A binder for this site on a globin domain-containing protein from Arachis has to meet two kinds of surface at once. The site's helices place nonpolar isoleucine, valine and methionine side chains among histidines, threonines and charged residues, so covering the greasy parts risks stripping water from polar groups that then need new partners. The binder here was a nanobody (VHH). All structures and binding effects were computed, not measured.

Target sequence: MEFTEEQEALVVNSWDVLKNNSADLGLKFFLKIFSAAPAATALFSYLKDSKVPLDQNPKLKTHATIVFVMIGESAIQLRKTGKAMDESDLKHLGAVHFKFGVLHEHFQVARKALLETIKEGGGELWSPALSNAWGVAYDHLVASIESQIK

Starting nanobody: QVQLVETGGGLVQAGGSLRLSCAASGSISSIKEMGWFRQAPGKEREFVATIYPRLGITYYADSVKGRFTISRDNGKNMVYLQMHSLKPEDTAIYYCAASLFYALGDEEDFDYWGQGTQVTVSS

Predicted structure:
Amino acid sequence: MEFTEEQEALVVNSWDVLKNNSADLGLKFFLKIFSAAPAATALFSYLKDSKVPLDQNPKLKTHATIVFVMIGESAIQLRKTGKAMDESDLKHLGAVHFKFGVLHEHFQVARKALLETIKEGGGELWSPALSNAWGVAYDHLVASIESQIK
Amino acid sequence: QVQLVETGGGLVQAGGSLRLSCAASGSISSIKEMGWFRQAPGKEREFVATIYPRLGITYYADSVKGRFTISRDNGKNMVYLQMHSLKPEDTAIYYCAASLFYALGDEEDFDYWGQGTQVTVSS
Repeated sequence: MEFTEEQEALVVNSWDVLKNNSADLGLKFFLKIFSAAPAATALFSYLKDSKVPLDQNPKLKTHATIVFVMIGESAIQLRKTGKAMDESDLKHLGAVHFKFGVLHEHFQVARKALLETIKEGGGELWSPALSNAWGVAYDHLVASIESQIK
Repeated sequence: QVQLVETGGGLVQAGGSLRLSCAASGSISSIKEMGWFRQAPGKEREFVATIYPRLGITYYADSVKGRFTISRDNGKNMVYLQMHSLKPEDTAIYYCAASLFYALGDEEDFDYWGQGTQVTVSS
């Protein structure tokens, strides 16, 4: 789970580019999760009553953008401070994930979806080394959230 | 605790404009989302717009999209609702609200509420 200087640089440089397209990439990220785990849609109350396709749901797009930016910003904070997120934010995230019964397996589905999204959104910046770097950052974030679920 | 104070309400003719302000004070560093709701006479309170100040993301009800703009003032803990092309249907008490997490515009998930400011749009 350690972050090398090279991995930090790859994440920081790619985030500047990915962040500028965070609404589209965030939505793509969530659609990949739902494709891989359709039952996950039940975790989102605003999807139950929606009459529009998932990719046109404005609440989903907003929520997905927030989550995608949160993941990217946590990787930047991890480099700066050694912690992915402030303790109060981790407590809120832990409580939400506990309330909805989110399991480690759900985070692993999301991990694959995230790395595929970064591959599609990274353009010339993408490499296997970049993918590995984001995986390490994501794993650190997830470990931090899971520590609050207990 | 967080205190929210709305200003800028009043009487305006249809087609006119108003700008509402919401000043936040107290323990404001934990606020993740600020929004505007409104309640017309005899109706339930409804969502208008929300902003995520740290992220710069905004989200609007369909009924106001294109006519209203939510924004913030860096460093003053102020949120604004700029209203254009006002209609009699926009007549309501407008409330500022804040959440310590991400409410996504869902009224029940907002933790703090202002007292409201009256907006009246005459025909």

Numbering runs sequentially along each chain and follows no antibody scheme. In the starting model, the binder's Tyr52, Leu55 and Ile57 in CDR2 and Tyr102 in CDR3 gathered around target Ile66. Binder Lys32 and Asp106 formed salt bridges with target Asp89 and Lys59, respectively.

## Round 1: positions 55, 101 and 106

With phenylalanine in place of Leu55, tryptophan in place of Phe101 and glutamate in place of Asp106, the nanobody's predicted affinity increased. Phe55 kept the contact with target Ile66 and extended to Val69. In CDR3, Trp101 still lay against target His92 and Leu93 and added Asp89, while Glu106 preserved the salt bridge to target Lys59. The larger side chains may have buried more surface, though none could be credited alone. All three were carried forward.

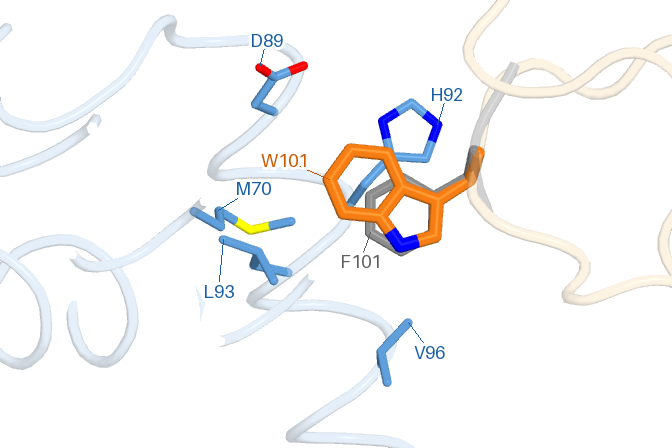
Tryptophan (orange) in place of the binder's Phe101 (gray), with target Met70, Asp89, His92, Leu93 and Val96 in blue. Dashes in these pictures mark polar contacts in a single prediction; the text follows the consensus of the predictions, so the two can differ.

## Round 2: positions 32 and 102

Arginine in place of Lys32 and isoleucine in place of Tyr102 together stabilized the modelled complex. Arg32, in CDR1, retained the salt bridge to target Asp89, and Ile102 touched target Ile66 and Met70 as the tyrosine had. Nearby, binder Ile57 gained contact with target Val69, while Phe55 lost target Ile66. Since the substituted residues kept their partners, the contacts did not readily explain the gain. This became the best design so far.

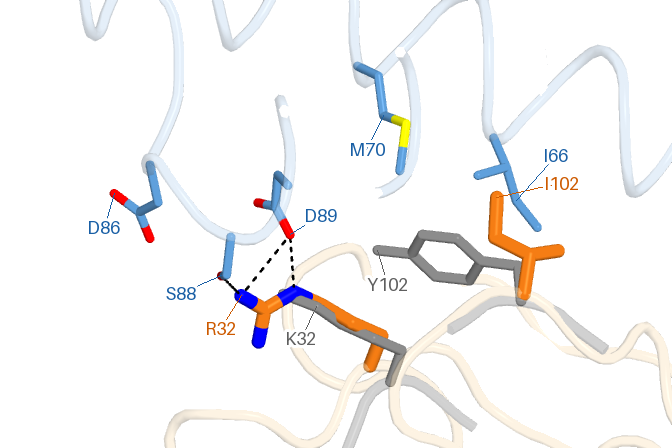
Isoleucine in place of Tyr102 and arginine in place of Lys32, with target Ile66, Met70, Ser88 and Asp89.

## Round 3: position 109

With lysine in place of Asp109, binding was expected to be better. This CDR3 aspartate had no stable partner, and the lysine only grazed target Ser45. Binder Phe55 regained target Ile66, and Ile102 traded target Met70 for His63. The benefit may have been indirect, arising from the reversed charge or a shift in the loop. Lys109 was kept.

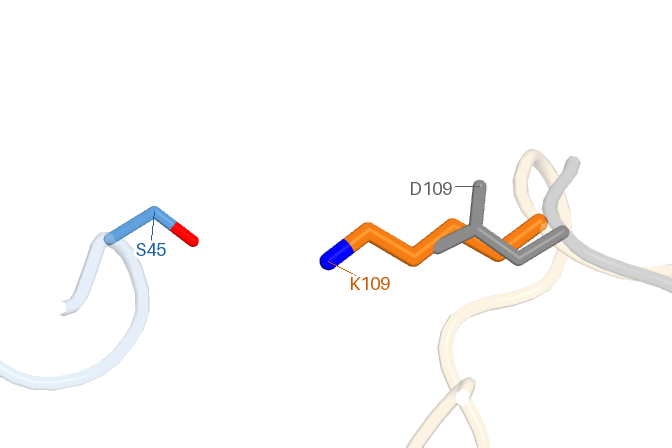
Lysine in place of Asp109, with target Ser45.

## Round 4: positions 55, 102 and 106

Leucine in place of Phe55, phenylalanine in place of Ile102 and aspartate in place of Glu106 rendered the binder less sticky toward the target in the prediction. Phe55 had spanned target Ile66, Val69, Met70 and Glu73, whereas leucine reached only Ile66 and Val69. Phe102 exchanged target His63 for Met70, and Asp106 still paired with target Lys59. Reduced coverage at position 55 was a plausible cause, but was not isolated. None of these substitutions was kept.

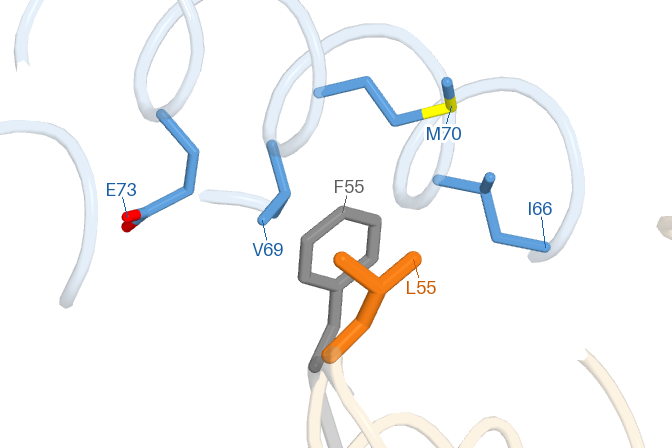
Leucine in place of Phe55, with target Ile66, Val69, Met70 and Glu73.

## Round 5: position 52

Arginine in place of Tyr52, when introduced into the best design so far, seemed highly unfavorable to predicted binding. The tyrosine had rested against target Ile66. The variant could not be placed reliably on the target, so its contacts were unknown, but a charged group would probably be costly to bury beside that nonpolar side chain. Tyr52 stayed.

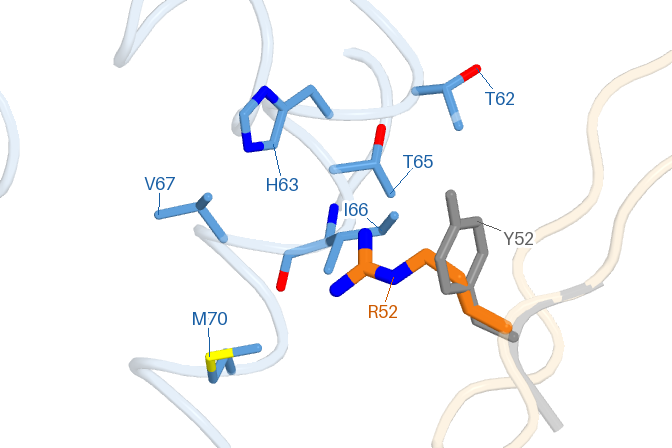
Arginine in place of Tyr52, laid onto the earlier design's pose, with target Thr62, His63, Ile66 and Met70.

## Round 6: positions 32, 59 and 100

For the variant with histidine in place of Arg32, valine in place of Tyr59 and tryptophan in place of Leu100, computed affinity decreased. Arg32 had made a hydrogen bond to target Ser88 and a salt bridge to Asp89; histidine, shorter and mostly neutral, only brushed target Met70 and Asp89. In CDR2, Val59 gave up the tyrosine's contact with target Pro58 and Lys59 and scarcely reached Thr62. In CDR3, Trp100 lost the leucine's faint touch on target His92. Any of these losses could have contributed, and the variant was dropped.

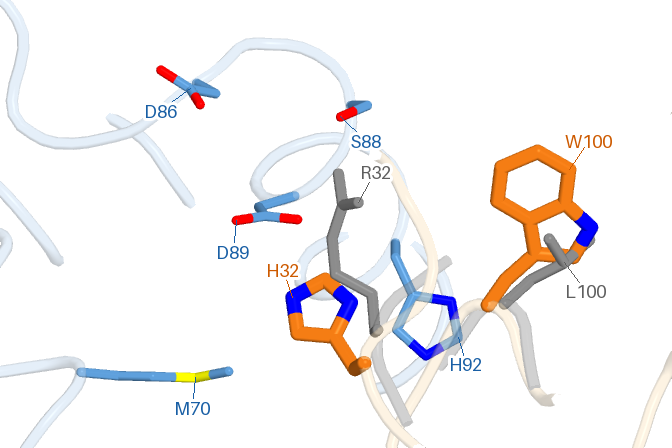
Histidine in place of Arg32 and tryptophan in place of Leu100, with target Met70, Ser88, Asp89 and His92.

## Round 7: positions 53 and 101

Tryptophan in place of Pro53 and alanine in place of Trp101 were predicted to stabilize the complex. Neither residue at position 53, in CDR2, held a lasting contact. Trp101 had covered target Met70, Asp89, His92 and Leu93, while alanine merely skimmed His92. Elsewhere, binder Arg32 settled against target His92 and lost its hydrogen bond to Ser88, and binder Leu104 gained target Lys59.

Removing the bulky ring may have let its neighbors sit better, or replacing proline may have relaxed CDR2. Either way, a side chain with broad contacts had proved replaceable. Both substitutions entered the best design so far.

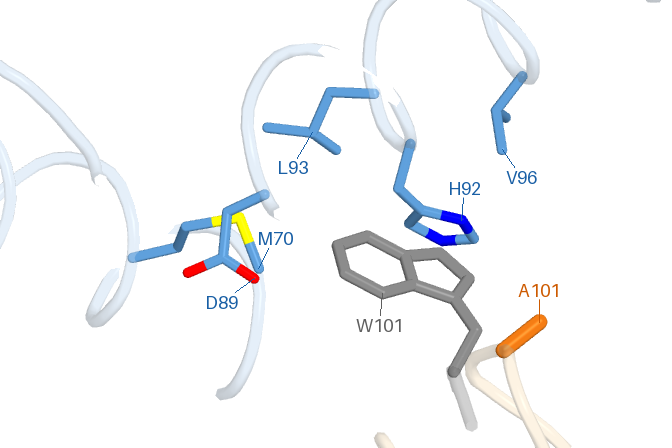
Alanine in place of Trp101, with target Met70, Asp89, His92 and Leu93.

## Round 8: positions 57 and 109

With histidine in place of Ile57 and glutamine in place of Lys109, binding was expected to be much poorer. His57 met the same target residues as isoleucine, Thr65, Ile66 and Val69, and Gln109 lost only a marginal contact with target Ser45. The contacts alone did not explain so large a drop. A polar ring may have suited this largely nonpolar patch badly, and the lost positive charge may also have mattered. Neither substitution was retained.

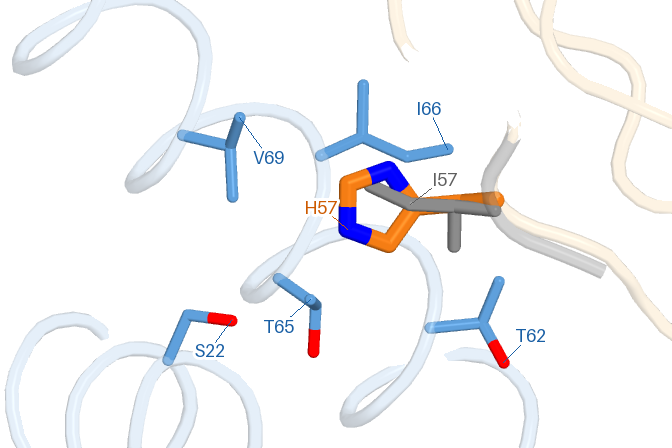
Histidine in place of Ile57, with target Thr65, Ile66 and Val69.

## Round 9: positions 54 and 55

Glycine in place of Arg54 and leucine in place of Phe55 left the modelled binder far less sticky. Arg54, in CDR2, had offered a hydrogen bond to target Gln77 and a salt bridge to Asp89, and glycine supplied neither. Phe55 had lain across target Val69, Met70 and Glu73, of which leucine kept only Val69. Polar pairing and packing were lost together, so their effects could not be separated. The pair was set aside.

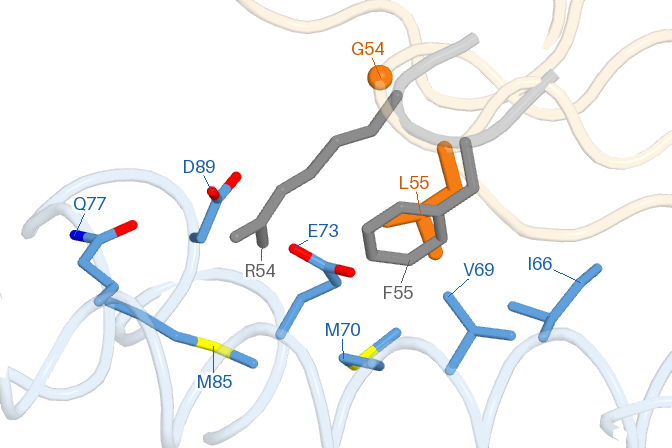
Leucine in place of Phe55 and glycine in place of Arg54, with target Val69, Met70, Glu73, Gln77 and Asp89.

## Round 10: position 54

On its own, leucine in place of Arg54 appeared strongly unfavorable to computed binding. The links to target Gln77 and Asp89 disappeared, and leucine found no steady partner. Because Phe55 was still present, this round showed that replacing the arginine was enough for a large loss, probably because those polar residues called for its reach, charge and hydrogen-bond donors. Arg54 remained.

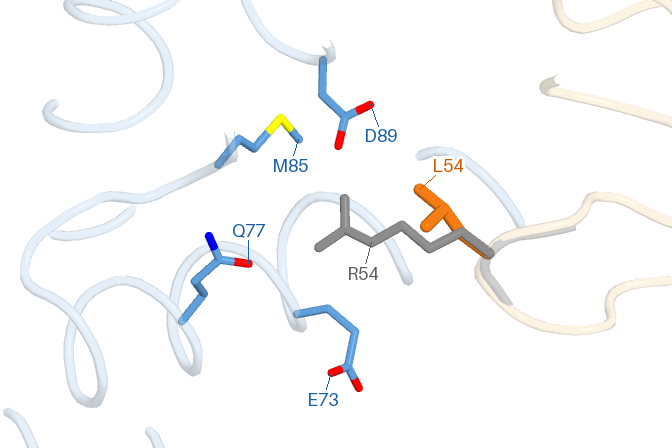
Leucine in place of Arg54, with target Glu73, Gln77, Met85 and Asp89.

## Round 11: position 59

With isoleucine in place of Tyr59, predicted affinity fell sharply. Isoleucine leaned on target Thr62 instead of Pro58 and Lys59, echoing the valine of round 6. An aromatic ring can lie against proline and the hydrocarbon stem of lysine, and both shorter, branched residues apparently lacked the reach or shape to do so here. The tyrosine was kept.

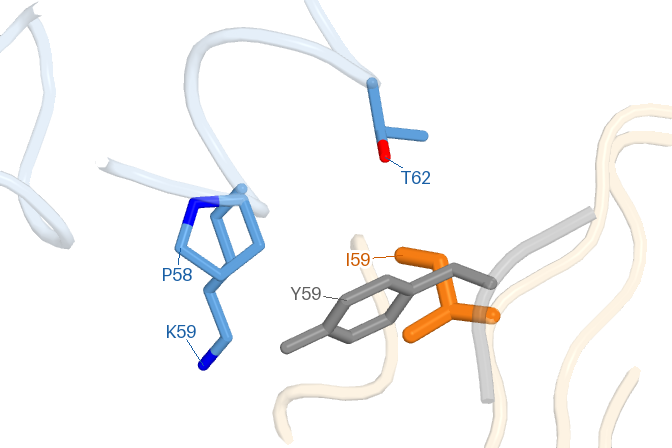
Isoleucine in place of Tyr59, with target Pro58, Lys59 and Thr62.

## Round 12: positions 32, 54 and 104

Tryptophan in place of Arg32, proline in place of Arg54 and methionine in place of Leu104 greatly destabilized the computed complex. Trp32 and Pro54 both touched target Met70 and Asp89, but neither could form a salt bridge. In CDR3, Met104 kept target Thr62 and His63 while losing Tyr46 and Lys59. Covering the target's aspartate without balancing its charge may have been costly, although the lost packing could also have contributed. The best design so far was unchanged.

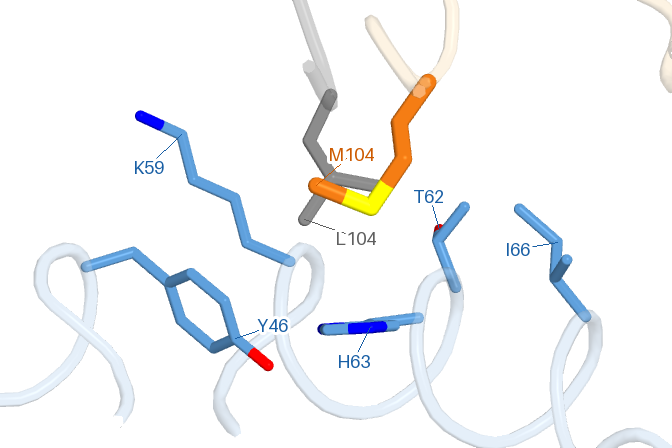
Methionine in place of Leu104, with target Tyr46, Lys59, Thr62 and His63.

## Round 13: position 104

With glutamate in place of Leu104, binding was predicted to be far poorer. Leucine had nestled among target Tyr46, Lys59, Thr62 and His63, whereas the variant gave no dependable bound arrangement. Despite the nearby lysine, this niche probably favored a nonpolar occupant, since polar residues also present rings and hydrocarbon segments for packing. Leu104 stayed.

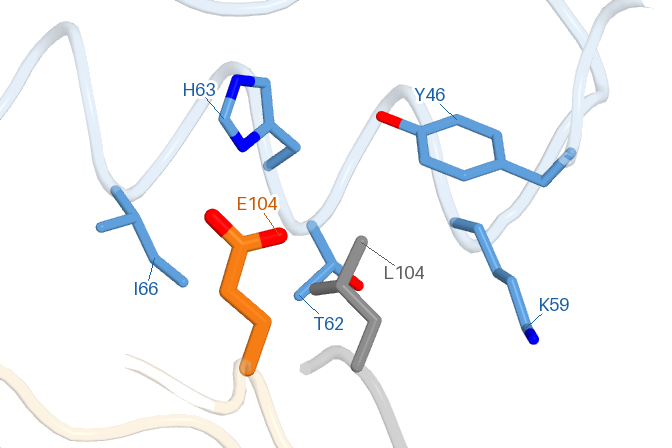
Glutamate in place of Leu104, with target Tyr46, Lys59, Thr62 and His63.

## Round 14: positions 55, 101 and 110

Leucine in place of Phe55, tryptophan in place of Ala101 and tyrosine in place of Phe110 made the binder much less sticky in the model. Leu55 touched target Ile66 and Val69 but again missed Met70 and Glu73. Trp101 spread over target Met70, His92, Leu93 and Val96, while binder Arg32 lost target His92 and Leu104 lost target Tyr46 and Lys59. Position 110, in CDR3, had no consistent contact before or after. The tryptophan may have gained its contacts at its neighbors' expense, but its effect was not isolated. Nothing was carried forward.

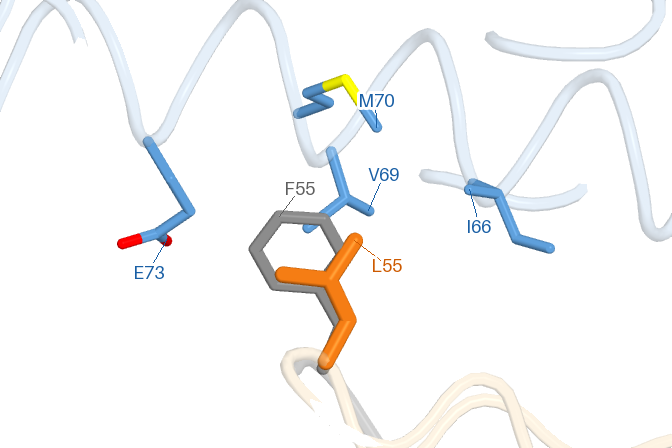
Leucine in place of Phe55, with target Ile66, Val69, Met70 and Glu73.

## Round 15: positions 52, 101 and 109

Asparagine in place of Tyr52, tryptophan in place of Ala101 and aspartate in place of Lys109 seemed very unfavorable to predicted binding. Asn52 kept target Ile66 but lost Met70. Trp101 covered target Met70, His92 and Leu93, and Asp109 gave up the light touch on target Ser45, undoing the substitution favored in round 3. Each could have played a part, and the variant was discarded.

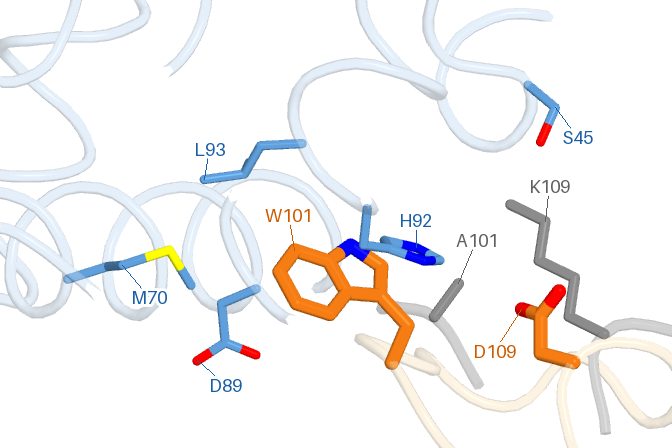
Tryptophan in place of Ala101 and aspartate in place of Lys109, with target Ser45, Met70, His92 and Leu93.

## The resulting design

The best design overall came from round 7. It was predicted to bind far better than the starting nanobody, with a confidently modelled interface, and differed from it by Arg32, Trp53, Phe55, Ala101, Ile102, Glu106 and Lys109.

Final nanobody: QVQLVETGGGLVQAGGSLRLSCAASGSISSIREMGWFRQAPGKEREFVATIYWRFGITYYADSVKGRFTISRDNGKNMVYLQMHSLKPEDTAIYYCAASLAIALGEEEKFDYWGQGTQVTVSS

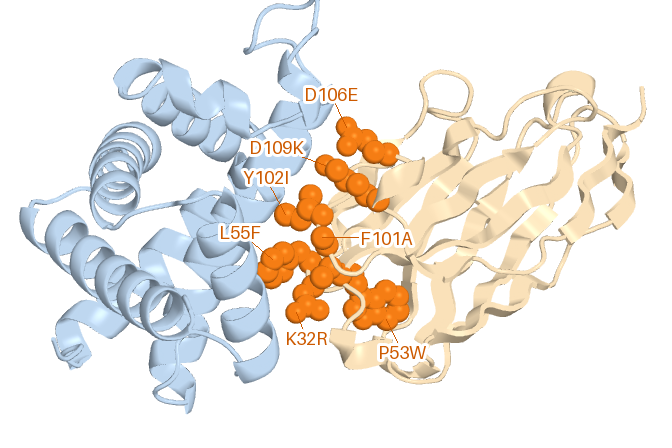
The whole final complex, with the target in pale blue, the binder in pale orange and the side chains that differ from the start as orange spheres.

The predictions favored a nonpolar core over target Ile66, Val69 and Met70, built from aromatic residues at binder positions 52 and 55 and isoleucines at 57 and 102. They also favored tyrosine at 59 against target Pro58 and Lys59, and leucine at 104 among target Tyr46, Lys59, Thr62 and His63. Complementary charges completed the interface: arginines at 32 and 54 for target Asp89, the latter also reaching Gln77, and an acidic residue at 106 for target Lys59. Single substitutions supported the binder's Tyr52, Arg54, Tyr59, Leu104 and peripheral Lys109; the other preferences rested on combined changes.

The predictions argued against arginine at 52, glutamate at 104, shorter branched residues at 59 and removing the arginines that faced target Asp89. Less certainly, they disfavored leucine at 55 and histidine at 57. Position 101 needed no more than alanine in the final design, so extra bulk there should not be assumed to help merely because it touches more of the target.